Biochemist: The target is an HU family DNA-binding protein from an unclassified Flavobacterium: MAIEFKMVPKQNNIVSPPETKYYPCAVSKGEVDLEYIAEVISSRSTVTVPDCYAVLLGMSQVIGEELSKGNIVKIDRLGTFAITLKGQGTEEPELLSKSSILGAKMLFKPARNFKKVLGNLKFKRLR

The starting design is a 74-residue minibinder: SNYEDSKESARLLSMILNYGVELIQSIMELDKKRIIELTDILMPVVERYYELNGNPEMGQYMKYHLQRIHNKVQ

Predicted complex (target, then binder):
Amino acid sequence: MAIEFKMVPKQNNIVSPPETKYYPCAVSKGEVDLEYIAEVISSRSTVTVPDCYAVLLGMSQVIGEELSKGNIVKIDRLGTFAITLKGQGTEEPELLSKSSILGAKMLFKPARNFKKVLGNLKFKRLR
Amino acid sequence: SNYEDSKESARLLSMILNYGVELIQSIMELDKKRIIELTDILMPVVERYYELNGNPEMGQYMKYHLQRIHNKVQ
Repeated sequence: MAIEFKMVPKQNNIVSPPETKYYPCAVSKGEVDLEYIAEVISSRSTVTVPDCYAVLLGMSQVIGEELSKGNIVKIDRLGTFAITLKGQGTEEPELLSKSSILGAKMLFKPARNFKKVLGNLKFKRLR
Repeated sequence: SNYEDSKESARLLSMILNYGVELIQSIMELDKKRIIELTDILMPVVERYYELNGNPEMGQYMKYHLQRIHNKVQ
């Protein structure tokens, strides 16, 4: 099983003459949801899908609630979730206001055990 | 106070997330003794956490399913 990818052109107009280089871009095969994860856990045990799902759902909601409070959420063996802000600059610090906030992004820093997953990936080019 | 509730909520949060991960692992390993221990720990924790955070229905929902897990592996 492999990560599928395609080569995507990117033109560099700064050089003369302009040049195009091709870069690998991952192509997802699909997505799985929380119910699918609960089904996988349930299939390996005597615990039912609704019971596994309830545990997973509760954990997911706790993560969301704490991030909304401005907390960093760290879960051993999974990773760290945090919110960062996107803003525009002002010339003086006293000019910074709520309107300087252009948006927010969620950052996820995977736990260290996922480094083995990244190191063992296989890749397959799509044509 | 709001400060003491916030500290208790953070403590309960840590228990939910880390014991929740361990519970899922114990379920996959078929470790009945540990599943029983973790569900016993988590039921009052989720109830109290969600009470403090204004969502007692989610607390009762999780507690109900934790109880079902507890009963099913005995």

Where do they meet?

Structural biologist: The binder's three helices cover a largely helical site. Its hydrophobic part includes target Ile41, Val47, Val55, Leu56 and Val62, alongside charged Asp51, Glu65, Glu66, Lys69 and Arg77. All structures and binding effects here come from computation, not measurement.

Biochemist: Take the start as the parent sequence, replaced whenever a variant does better. What does R68Y do to a binder whose Arg68 forms a salt bridge with target Asp51?

Structural biologist: The modelled interaction gets much weaker, and no reliable binding arrangement emerges. Tyrosine is uncharged, so losing the salt bridge is the likely cause.

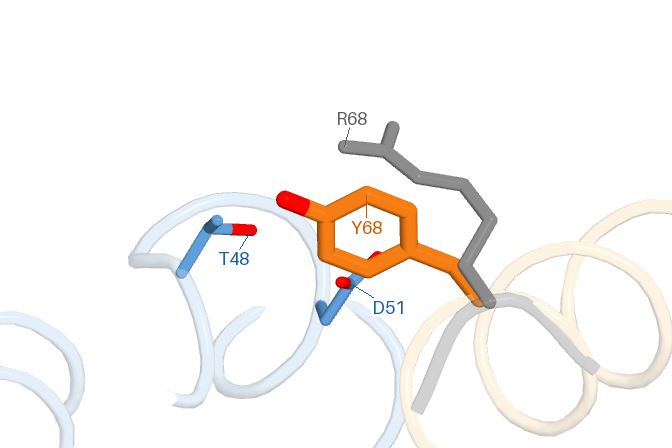
R68Y overlaid on the parent's pose, with the old side chain gray, the new one orange, and target Thr48 and Asp51 blue. These views use one predicted model apiece and draw its polar contacts as dashes; the discussion ignores those that don't recur across predictions.

Biochemist: And L30I, where the binder's loop leucine rests against target Ser45?

Structural biologist: It is predicted to bind more weakly, with its placement uncertain. Isoleucine branches nearer the backbone, which may suit this loop poorly.

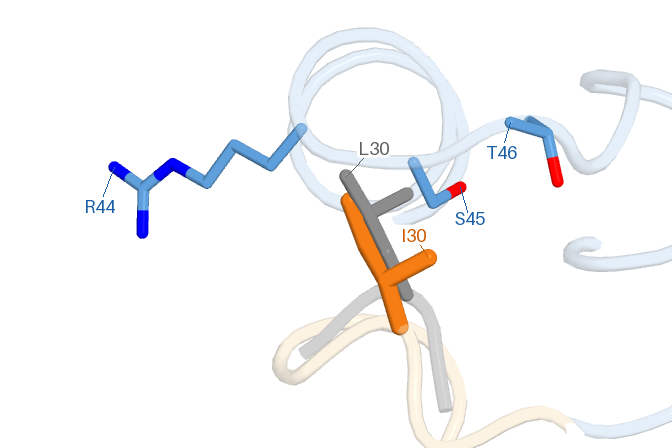
L30I beside target Arg44, Ser45 and Thr46.

Biochemist: Binder Leu66, in helix 3, only grazes target Val55. What about L66F?

Structural biologist: That is predicted to be very harmful. No dependable complex appears, perhaps because there is too little room for a rigid ring.

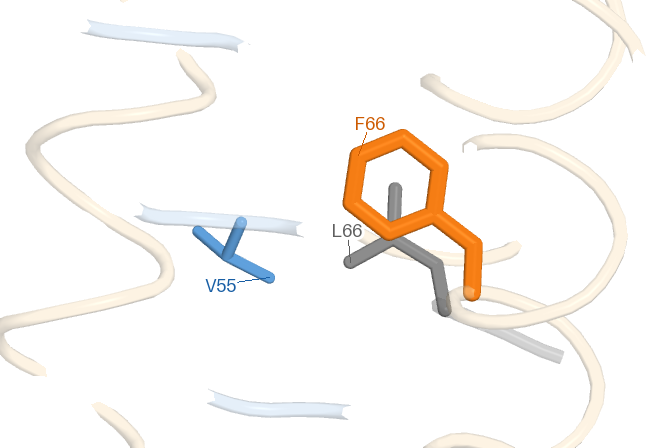
L66F near target Val55.

Biochemist: L13M and I27E come together in helix 1. Leu13 touches target Val62 and Glu66, and Ile27 touches target Val47.

Structural biologist: Predicted binding is far weaker, with no clear docking position. Placing a carboxylate against valine is plausibly costly, though the trial doesn't separate the substitutions.

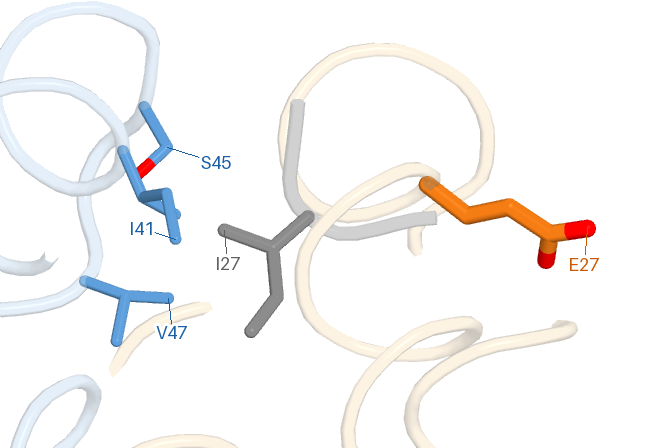
I27E overlaid on the parent's pose, with target Ile41, Ser45 and Val47.

Biochemist: What of N18R with K72Y? Binder Asn18 brushes target Asp76, while binder Lys72 lies against target Thr48.

Structural biologist: The modelled interaction weakens sharply. The new contacts can't be assigned, and the old ones don't explain the drop.

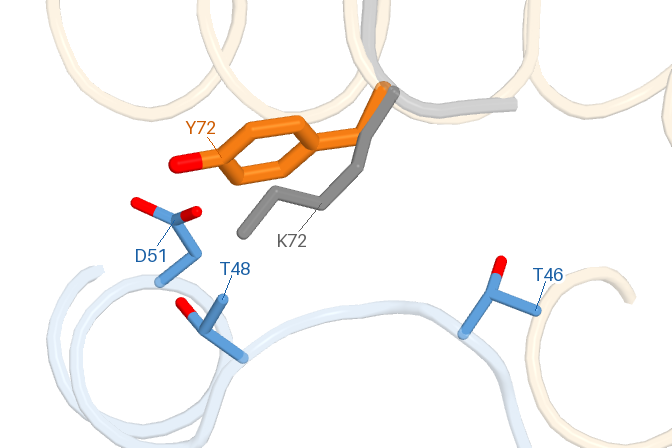
K72Y with target Thr46, Thr48 and Asp51.

Biochemist: And I24W with Y50I? Binder Ile24 nestles among target Ile41, Val55 and Leu56. Tyr50, in binder helix 2, touches target Val62 and hydrogen-bonds to the target's Gly58 backbone.

Structural biologist: The pair is predicted to bind much more weakly, without a settled orientation. Tryptophan may overfill that hydrophobic patch, and losing the tyrosine ring could contribute.

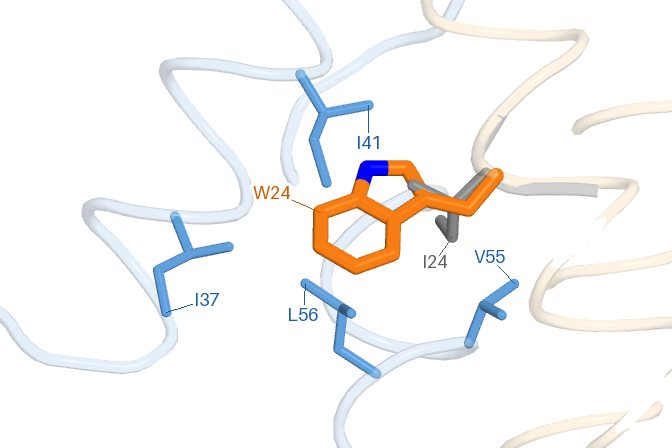
I24W overlaid on the parent's pose, with target Ile37, Ile41, Val55 and Leu56.

Biochemist: How about Y49N with M58Q? Binder Tyr49 meets target Val62 and hydrogen-bonds to Glu65 and Glu66. Binder Met58 lies along target Leu57 and Gln61.

Structural biologist: Together they are predicted to be very harmful, leaving the interface unresolved. Both introduce polar amides, probably sacrificing hydrophobic packing.

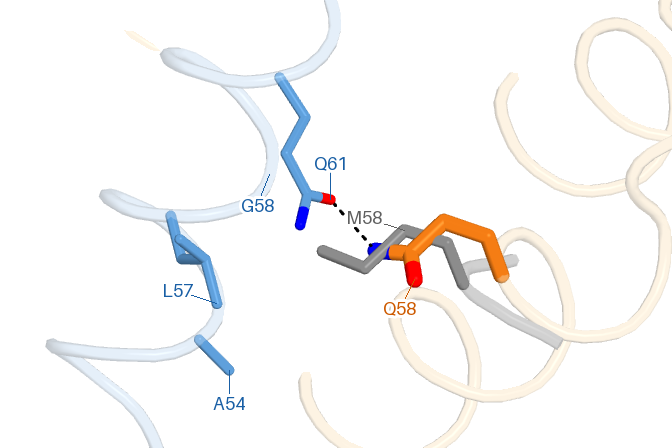
M58Q among target Ala54, Leu57, Gly58 and Gln61.

Biochemist: Y50I also comes with G20V. Binder Gly20 scarcely reaches target Met59, and Tyr50 still meets target Gly58 and Val62.

Structural biologist: The modelled interaction gets far weaker, with no trustworthy geometry. Valine might crowd a close approach, but Y50I never appears alone, so its share is unknown.

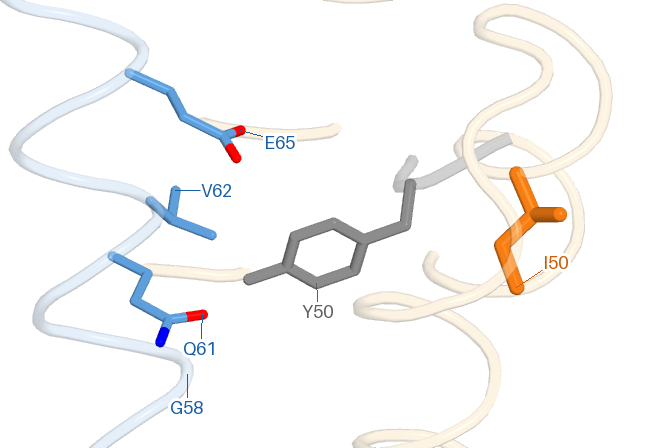
Y50I with target Gly58, Gln61, Val62 and Glu65.

Biochemist: What about L23I with V73A? Binder Leu23 contacts target Val55, and binder Val73 skims target Thr46 and Val47.

Structural biologist: This variant is predicted to bind more weakly, and its position is in doubt. Altered branching or a shorter side chain could loosen the fit.

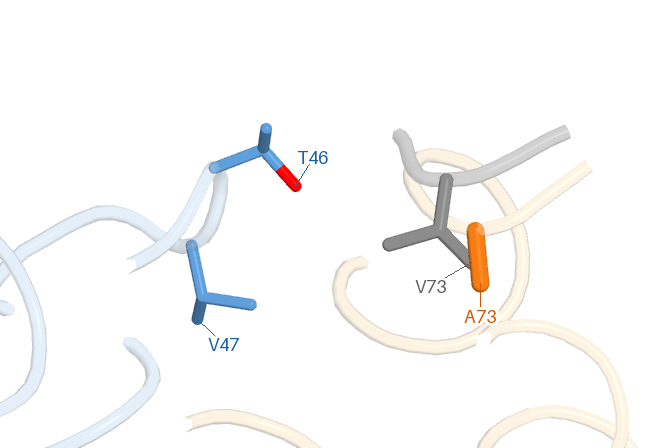
V73A near target Thr46 and Val47.

Biochemist: And S6E with I24L? Binder Ser6 has no lasting target contact, while Ile24 sits against target Ile41, Val55 and Leu56.

Structural biologist: The modelled interaction gets stronger, and both substitutions enter the parent sequence. Leu24 keeps the same partners, and Glu6 finds no steady one. Binder Ile27 gains target Cys52, and binder Lys72 gains a backbone hydrogen bond to target Thr46. Leucine may seat the helix better, though Glu6 could contribute indirectly.

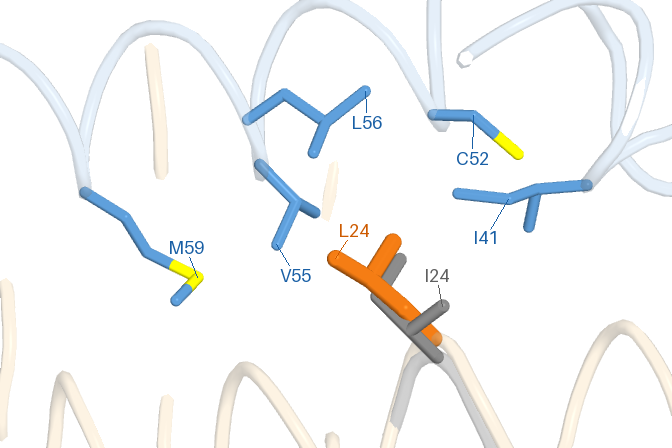
I24L among target Ile41, Cys52, Val55, Leu56 and Met59.

Biochemist: What happens with Q25K and Y61E? Binder Gln25 hydrogen-bonds to target Arg77, and binder Tyr61 covers target Ala54 and Leu57.

Structural biologist: The pair is predicted to be harmful. Neither new residue holds a target contact. Binder Met62 gains target Ala54, but binder Tyr50 loses its hydrogen bond and binder Met58 its packing. Lysine may be repelled by the arginine, and glutamate probably suits the nonpolar patch poorly.

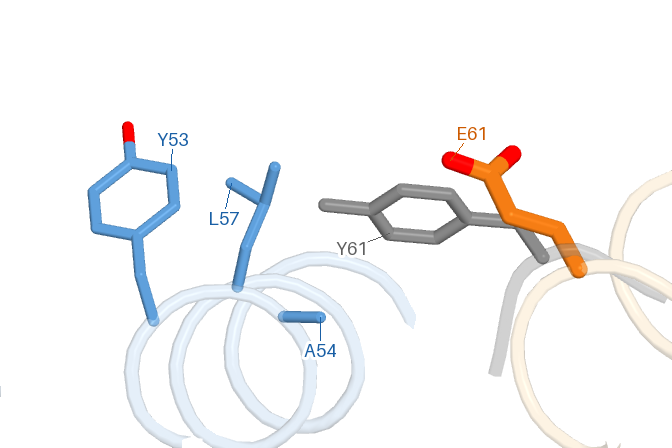
Y61E beside target Tyr53, Ala54 and Leu57.

Biochemist: Y50F removes the hydroxyl from the tyrosine that touches target Val62 and hydrogen-bonds to target Gly58. What follows?

Structural biologist: It is predicted to bind more tightly and becomes the parent sequence. Phe50 stays against target Val62 without the hydrogen bond. Perhaps that bond never repaid the cost of taking the hydroxyl out of water.

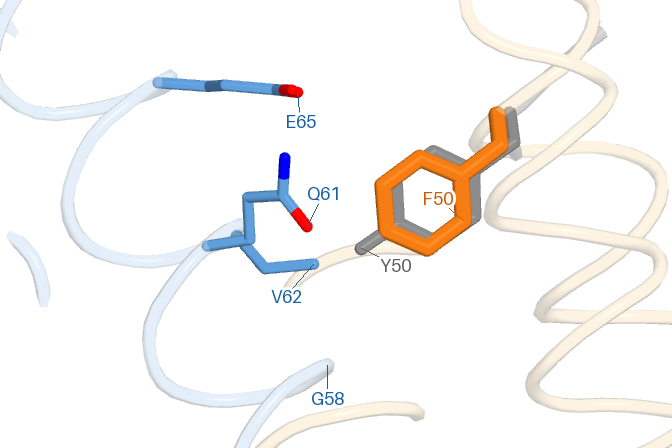
Y50F with target Gly58, Gln61, Val62 and Glu65.

Biochemist: And I27R with Y49A? Binder Ile27 now touches target Ile41, Val47 and Cys52. Binder Tyr49 still engages target Val62, Glu65 and Glu66.

Structural biologist: Predicted binding becomes much weaker, with no well-defined complex. Arginine brings charge to a hydrophobic patch, and alanine removes both ring and hydroxyl. Either could be responsible.

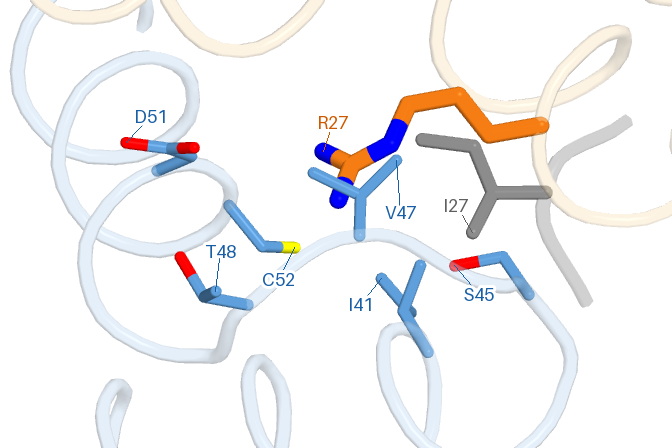
I27R with target Ile41, Ser45, Val47, Thr48, Asp51 and Cys52.

Biochemist: What about L24V with M58S? Leu24 meets target Ile41, Val55 and Leu56, and Met58 meets target Leu57 and Gln61.

Structural biologist: The modelled interaction weakens greatly, and the binder can't be placed reliably. The shorter side chains probably leave gaps.

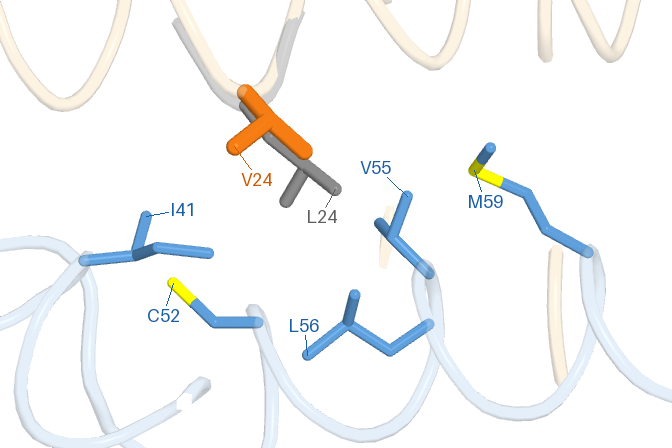
L24V overlaid on the parent's pose, with target Ile41, Cys52, Val55, Leu56 and Met59.

Biochemist: How do I27K and R68K fare? Ile27 faces target Ile41, Val47 and Cys52. Binder Arg68 pairs with target Asp51 and now hydrogen-bonds to target Thr48.

Structural biologist: They are predicted to be very harmful, leaving the contacts unclear. Lys27 may bury a charge, while Lys68 stays positive but lacks arginine's hydrogen-bonding geometry.

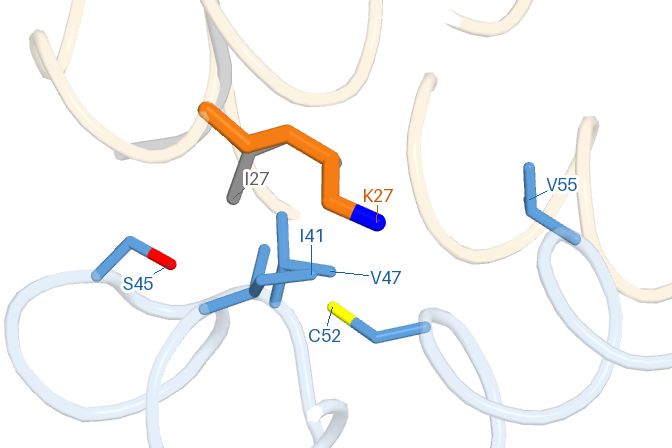
I27K overlaid on the parent's pose, with target Ile41, Ser45, Val47, Cys52 and Val55.

Biochemist: And L23H with L30F? Binder Leu23 now only grazes target Val55, and Leu30 still rests on target Ser45.

Structural biologist: This variant is predicted to bind far more weakly, with no convincing arrangement. Histidine may be too polar for its surroundings, or phenylalanine too bulky for the loop.

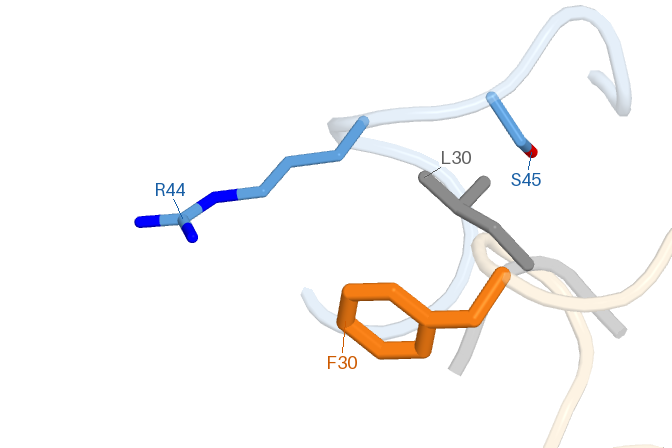
L30F overlaid on the parent's pose, with target Arg44 and Ser45.

Biochemist: What of S9A with L13G, in helix 1? Ser9 lightly touches target Glu66 and Lys69, while Leu13 leans on target Val62 and Glu66.

Structural biologist: The pair is predicted to be helpful and joins the parent sequence. Ala9 keeps those light contacts, Gly13 hardly reaches target Val62, and binder Tyr49 gains packing against target Glu66. Removing leucine may let the tyrosine settle, while alanine may stabilize the helix. Neither effect is isolated.

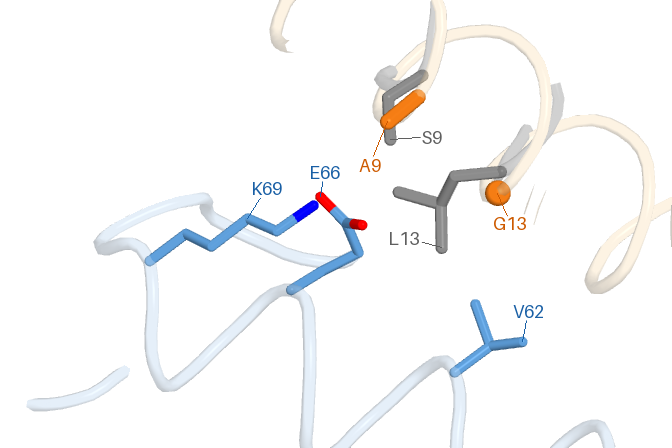
L13G and S9A with target Val62, Glu66 and Lys69.

Biochemist: Which design ranks highest overall?

Structural biologist: The one carrying S6E, S9A, L13G, I24L and Y50F, predicted to bind much more tightly than the start: SNYEDEKEAARLGSMILNYGVELLQSIMELDKKRIIELTDILMPVVERYFELNGNPEMGQYMKYHLQRIHNKVQ

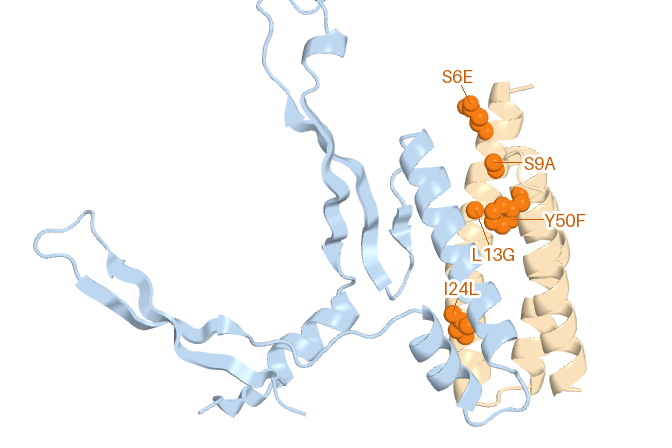
The whole final complex, target pale blue and binder pale orange, with side chains that differ from the start as orange spheres.

Biochemist: So what does this target want from a binder?

Structural biologist: The predictions favor closely fitted hydrophobic side chains. Binder Leu24, Ile27 and Met28 cover the patch around target Ile41, while binder Ile16, Leu17, Tyr49 and Phe50 surround target Val62. Binder Met58 lies on target Leu57, and Leu30 is preferred to isoleucine beside target Ser45. Binder position 50 does better without its hydroxyl, and glycine suits position 13, at least alongside Ala9.

The favored polar contacts place binder His65, Arg68 and Lys72 around target Asp51, with hydrogen bonds from binder Gln25, Tyr49 and Asn53 to target Arg77, Glu66 and Lys69, respectively.

In the binder, the predictions argue against tyrosine at 68 and phenylalanine at 66. Less certainly, because those substitutions come in pairs, they disfavor charge at 27 or 61, tryptophan or valine at 24, small residues at 49 and polar ones at 58.